# A nanobody against the helical face of YusQ

The probable tautomerase YusQ from Bacillus posed a problem of mixed chemistry. Its site, built from helices and neighbouring loops, set lysine, arginine and glutamate beside a few hydrophobic side chains. A binder had to cover this surface while compensating polar groups for the water they lost.

Target sequence: MPFVQIHLRSGRSEVWLQKLSRTIHQSMIEEINVPEDDYFQVIRQYEKSEFFYDPFYLQVERTDELIYIHFTLKQSRTTEQKKALYRSIASRIHSELGVRKEDVFIMLAGNQDEDWSFGNGRAQMIE

Starting nanobody: EVQLVESGGGLVQPGGSLRLSCAASGFTFHYHFMYWVRQAPGKGLEWVSEISQGGRGKKYPDSVKGRFTISRDNAKNTLYLQMNSLRPEDTAVYYCAKGQFYRGGGERLYRGQGTLVTVSS

Folding the sequences together gives this model.
């Protein structure tokens, strides 16, 4: 079960943010086989004094439209699935929301089944 | 080139049903939210329905909720609107639309040529 943390500068409409959330989730469904109802995300918006990035690191030009997308998910996906996820997210965000692919920044952290509690103080994935 | 071609409009009595279709081409259909909008005679565009990329997220204004159902077939690049319990105030040209956010701007809708629905005794 993935958890998605999305960080970007303030200034986008509610509709735009809802589409961003749905767009990322659709890439997860299609590229890493996430169930459609397995949908857990937060969006945090920042002022300029709270949001930092290097404009050229690794020869990628970034702007204030940068979106940080942090995934926590079970460590069971292959490198090729992860690469497909990155491409899909960047392509969909660009196509649907008009953000440059260079401004889509993705970090993925893997964990295990025992690292999840979905509520009630239980570890549902290992019970 | 983006193309959206609506069909299925016509004359129907109050209480009747119609199913509209929209054939989409020139873009990656399953990447996009899709919409139905309508324009009644002498009026502006009115949003009628929205569907998410995978087809599960559906929204309707109160004026059509419970009567209209949006759906999509991503394998066929086709959008649908099932319209039931039609009323005279549903008379309009119906447009299939896709949204486009451009860099730094708001959302703009691309729409097809439309299909006329007339609800009349």
């Amino acid at each position: 079960m993935p958890f998605v943390q999305i960080h970007l500068r303030s200034g986008r409409s509610e509709v735009w943010l809802q589409k961003l959330s749905r767009t990322i989730h659709q890439s997860m469904i299609e590229e890493i086989n996430v169930p459609e109802d397995d949908y857990f995300q937060v969006i945090r918006q920042y002022e300029k004094s709270e949001f930092f990035y290097d404009p050229f690191y690794l020869q990628v030009e970034r702007t204030d439209e940068l979106i940080y997308i942090h995934f926590t998910l079970k460590q069971s996906r292959t490198t090729e699935q992860k690469k497909a996820l990155y491409r899909s997210i960047a392509s969909r965000i660009h196509s649907e929301l008009g953000v440059r692919k260079e401004d889509v920044f993705i970090m993925l952290a893997g964990n295990q089944d025992e690292d999840w509690s979905f509520g009630n103080g239980r570890a549902q994935m290992i019970e | 080139e983006v193309q959206l071609v609506e069909s299925g409009g016509g004359l129907v009595q109050p209480g009747g049903s119609l199913r509209l279709s929209c054939a989409a081409s020139g873009f990656t259909f399953h990447y996009h939210f899709m919409y139905w909008v309508r324009q009644a005679p002498g009026k502006g565009l009115e949003w009628v329905s929205e569907i998410s990329q995978g087809g599960r997220g559906k929204k309707y204004p109160d004026s059509v909720k419970g009567r209209f159902t949006i759906s999509r077939d991503n394998a066929k690049n086709t959008l649908y609107l099932q319209m039931n319990s039609l009323r005279p105030e549903d008379t309009a040209v119906y447009y299939c639309a896709k949204g486009q956010f451009y860099r730094g701007g708001g959302e703009r809708l691309y729409r097809g040529q439309g299909t006329l629905v007339t609800v009349s005794s």

Every structure and effect on binding described here was computed, not measured. Numbering ran sequentially along each chain, without an antibody scheme. Each mutant of the binder was made from, and compared with, the working design, meaning the best one so far.

## CDR1 and CDR2 against the helices

With Y35->F, the complex was predicted to form far less readily. The binder's tyrosine had hydrogen-bonded to target K19, and the mutant could not be placed reliably. Phenylalanine lacks only the hydroxyl, so that bond probably mattered.

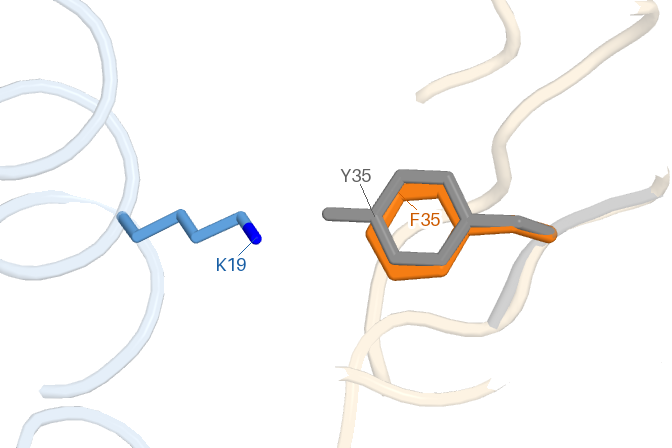
Y35->F is overlaid on the earlier pose, with the old side chain gray, the new one orange and target K19 blue. These views use one predicted model apiece and draw its polar contacts as dashes; the text goes by what most predictions agree on, which may be fewer bonds.

Predicted binding with H30->S + Y31->N + Q53->A went down sharply. Binder H30 had hydrogen-bonded to target R92, Y31 had rested on target S91, R92 and S95, and Q53 had hydrogen-bonded to target T23. No dependable pose emerged, and this mutant could not apportion the blame.

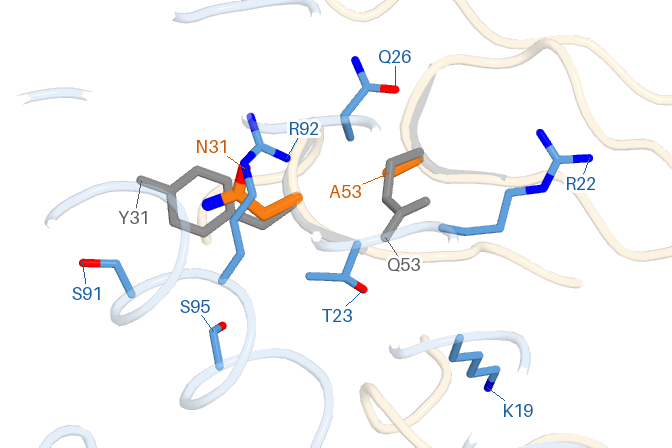
Y31->N and Q53->A are overlaid on the earlier pose near target T23, S91, R92 and S95.

For G54->M, the model expected binding to fall steeply. The glycine backbone had hydrogen-bonded to target Q26, whereas the mutant's position was uncertain. Methionine may have crowded the loop or disfavored a conformation open to glycine.

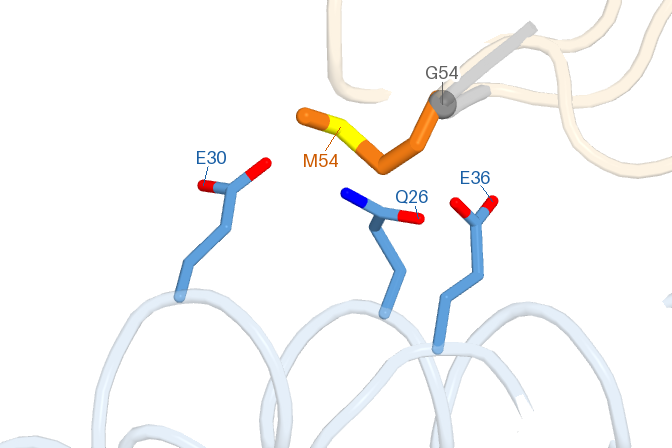
G54->M is overlaid on the earlier pose near target Q26, E30 and E36.

When the binder underwent G57->W, its complex was predicted to form more readily. Glycine had only grazed target R22, while tryptophan lay against target R22, H25 and Y39, plausibly filling unused space. Binder R56 and F101 also gained hydrogen bonds to the backbones of target E36 and E96, respectively. This became the working design.

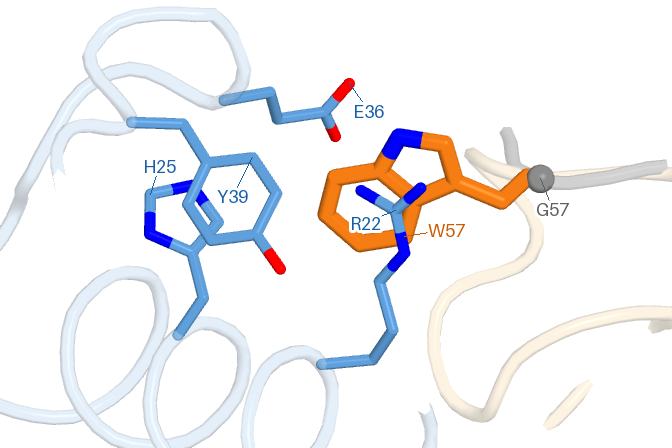
G57->W is shown with target R22, H25, E36 and Y39.

## The CDR1 and CDR3 contacts

With F101->P, predicted binding went far down. The binder's ring had nestled against target W16, K19 and L97, and its backbone had bonded to that of target E96. Proline offers neither an aromatic surface nor a backbone NH, which may explain why no convincing complex appeared.

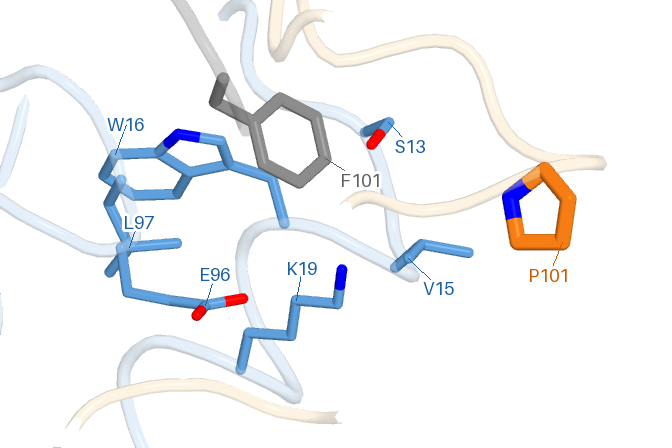
F101->P is overlaid on the earlier pose near target W16, K19, E96 and L97.

For Y31->N, the model expected a large fall in binding. Tyrosine had covered target S91, R92 and S95, and the mutant had no reliable placement. A small amide probably could not replace a broad ring lying along the helix.

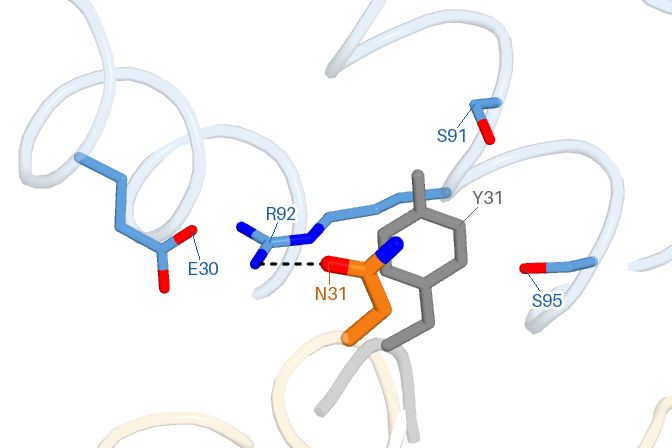
Y31->N is shown with target S91, R92 and S95.

After G99->L, the complex was predicted to form more readily. Glycine had brushed target E96, and leucine only skimmed target V15, K19 and E96. Elsewhere, binder Q53, R103 and G104 gained hydrogen bonds to target E96, G98 and E65, respectively. Binder H32 lost its hydrogen bond to target E96, and binder R103 and E107 lost salt bridges to target E65 and K19. The benefit may therefore have been indirect, through loop shape. The mutation was kept.

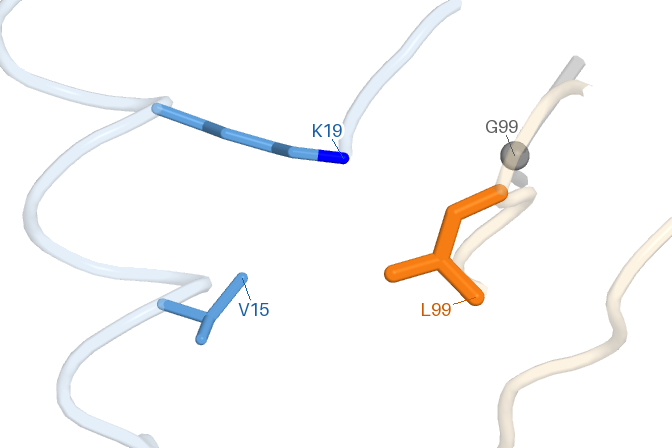
G99->L is shown with target V15 and K19.

Computed binding with F33->E went down greatly. The ring had leaned on target K19 and R22, with a backbone hydrogen bond to target E96. Although glutamate might seem a match for those basic residues, no trustworthy pose resulted. Their long hydrocarbon stems perhaps suited a ring better.

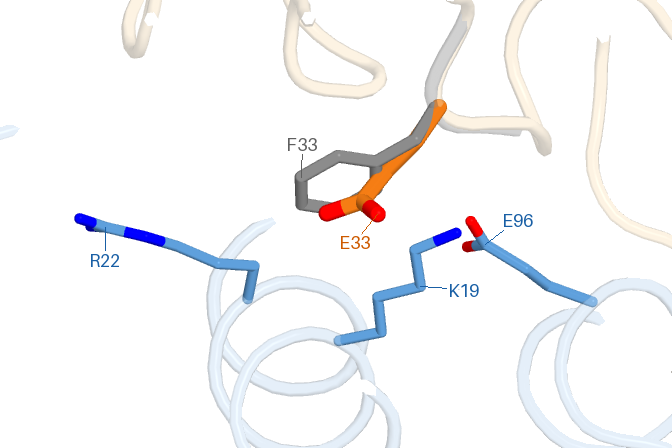
F33->E is overlaid on the earlier pose near target K19, R22 and E96.

For Y31->E, the model expected binding to fall sharply. Tyrosine's packing on target S91, R92 and S95 gave way to glancing contact with target R92, S95 and E96. Binder H32 regained its hydrogen bond to target E96, but binder H30 and Q53 lost theirs to target R92 and E96. Opposite charge near the arginine apparently could not substitute for the ring.

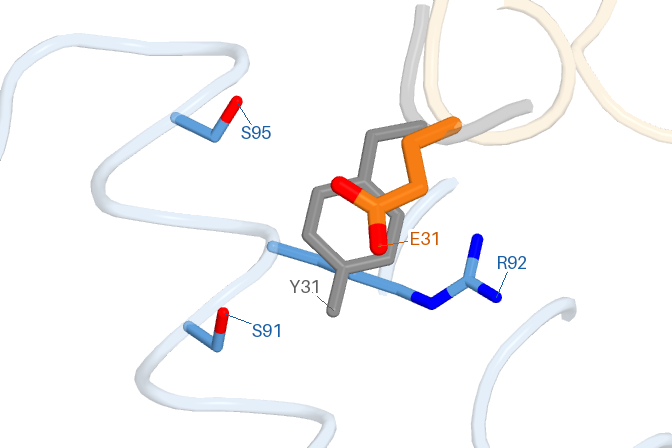
Y31->E is shown with target S91, R92 and S95.

With F33->L + Q100->I + G105->V, the complex was predicted to form far less readily. Binder F33 had covered target K19 and R22, Q100 had hydrogen-bonded to the backbone of target S95, and G105 had grazed target R12. The mutant's pose was unresolved, and the lost ring was only one possible cause.

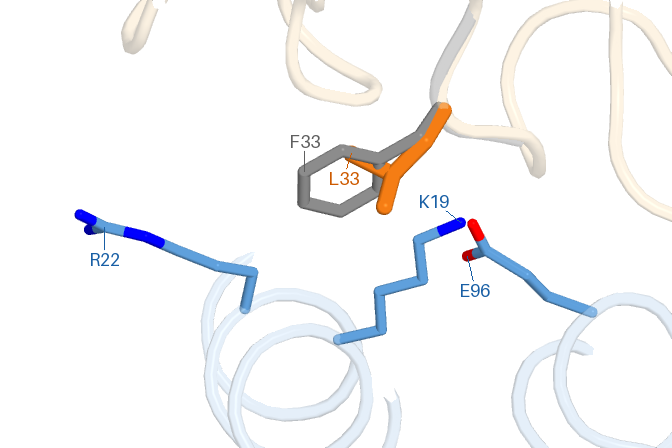
F33->L is overlaid on the earlier pose near target K19, R22 and E96.

## CDR2 and its neighbouring loops

Predicted binding with H30->S + R56->F + L99->H went up. Binder S30 kept the backbone hydrogen bond to target R92, and H99 touched the target as lightly as leucine had. Binder F56 traded arginine's salt bridge with target E36 for packing on target I29 and E36. Binder Q53 and G54 gained contact with target Q26, while binder R103 recovered its salt bridge to target E65 and lost its bond to target G98. No mutation could be credited alone, and all were carried forward.

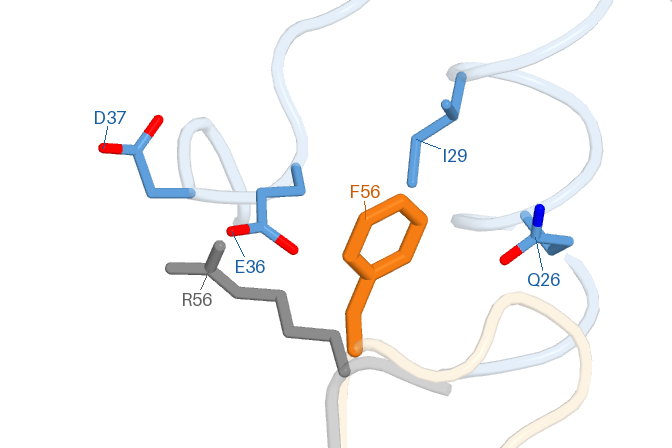
R56->F is shown with target Q26, I29, E36 and D37.

For Q53->S + G54->N + W57->Y, the model expected a steep fall in binding. The original residues had engaged target T23, Q26 and R22, and their replacements yielded no credible pose. Loss of the glycine was a plausible cause, though it was not isolated.

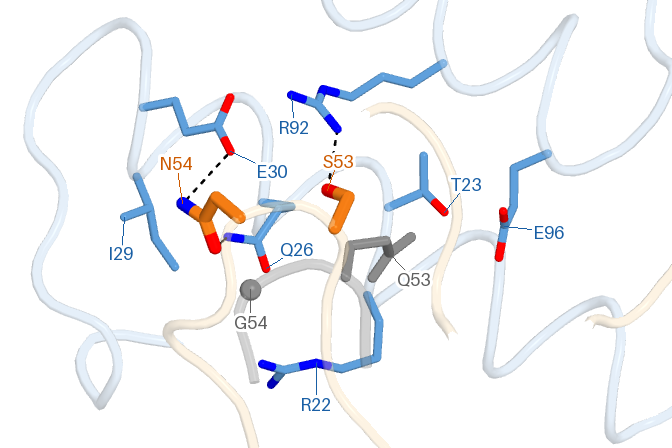
Q53->S and G54->N are shown with target R22, T23 and Q26.

When the binder underwent G54->L, its complex was predicted to form much less readily. Yet leucine retained the backbone hydrogen bond to target Q26 and added packing on target Q26, I29 and E30. The contacts did not explain the result. As with methionine, the side chain may have strained the loop.

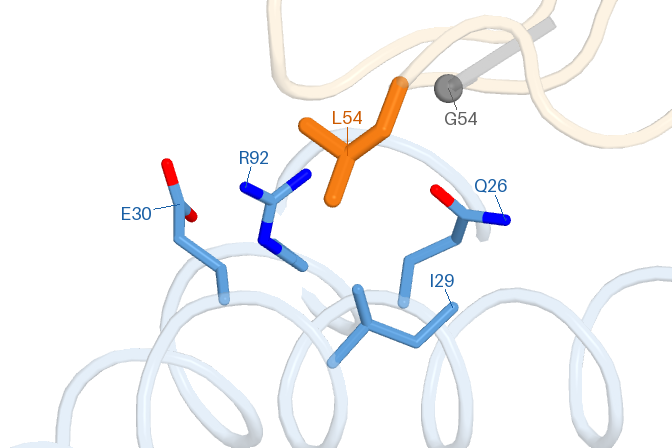
G54->L is shown with target Q26, I29, E30 and R92.

With F56->R, predicted binding stayed about level. Arginine gave up phenylalanine's contact with target I29 but reached target D37 and made a salt bridge and a hydrogen bond with target E36. Either chemistry seemed acceptable, suggesting that the earlier gain owed more to binder S30, H99 or both. The working design kept F56.

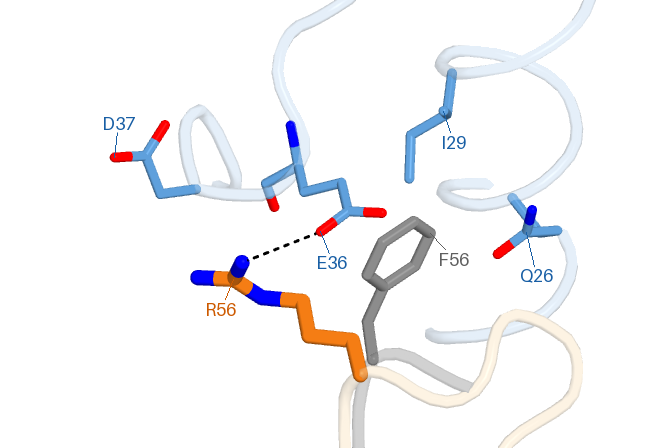
F56->R is shown with target Q26, I29, E36 and D37.

## Around target K19 and R22

For G55->S + F101->I + G106->N, the model expected binding to fall greatly. Neither glycine had made steady contact, whereas binder F101 had sat against target V15, W16, K19 and L97. The mutant could not be positioned with confidence. Isoleucine may have covered that patch poorly, although replacing the glycines could also have altered the loops.

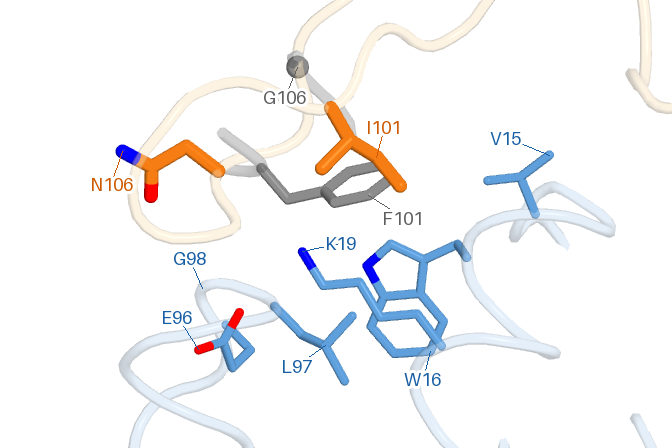
F101->I and G106->N are shown with target V15, W16, K19 and L97.

After S30->E + W57->Y + F101->I, the complex was predicted to form far less readily. Binder S30 had bonded to target R92, W57 had rested on target R22, and F101 had covered the patch around target W16. Again no reliable pose emerged, adding suspicion of F101->I without isolating it.

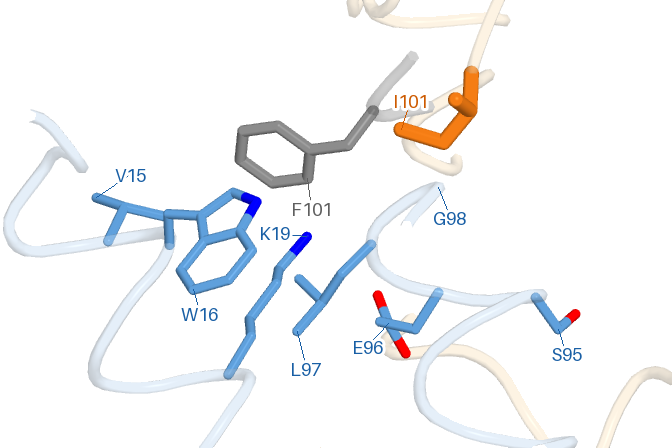
F101->I is overlaid on the earlier pose near target V15, W16, K19 and L97.

Computed binding with H32->L + F33->E + Y35->D went down steeply. Binder H32 had hydrogen-bonded to target S95, F33 had covered target K19 and R22, and Y35 had bonded to target K19. The mutant's placement was uncertain, and short acids probably made poor substitutes for the rings.

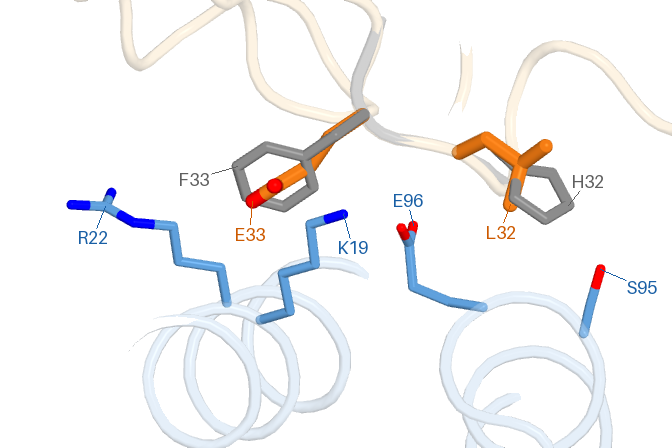
F33->E and H32->L are overlaid on the earlier pose near target K19, R22, S95 and E96.

For W57->Q, the model expected binding roughly to hold. Glutamine rested on target R22 as tryptophan had, although binder R103 lost its salt bridge to target E65. Reaching the target arginine seemed to matter more than being aromatic. The working design kept W57.

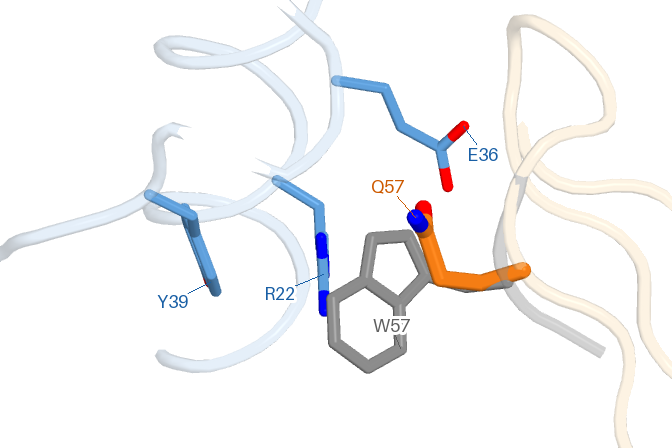
W57->Q is shown with target R22, E36 and Y39.

## The whole interface

The best design carried H30->S + R56->F + G57->W + G99->H. Its interface was modelled with confidence, and its predicted binding was far better than that of the start.

Final nanobody: EVQLVESGGGLVQPGGSLRLSCAASGFTFSYHFMYWVRQAPGKGLEWVSEISQGGFWKKYPDSVKGRFTISRDNAKNTLYLQMNSLRPEDTAVYYCAKHQFYRGGGERLYRGQGTLVTVSS

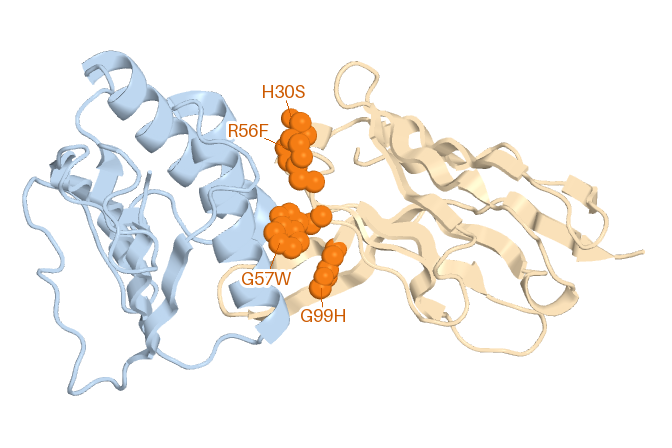
The final complex is shown with the target pale blue, the binder pale orange and the side chains that differ from the start as orange spheres.

The predictions favored aromatic binder residues against the helices: Y31 along target S91, R92 and S95, F33 across target K19 and R22, and Y35 with its hydroxyl at target K19. They also favored F101 on the patch around target W16 and L97, and glycine at binder position 54.

There was more freedom at binder position 56, which accepted phenylalanine or arginine, and at 57, where tryptophan or glutamine reached target R22. At binder position 99, leucine outperformed glycine and histidine served in the best design, despite little direct contact. The changes to avoid, by these predictions, were adding bulk at 54, removing the hydroxyl at 35, placing proline at 101, and exchanging the rings at 31 or 33 for the smaller polar side chains tried, even where the charges looked complementary.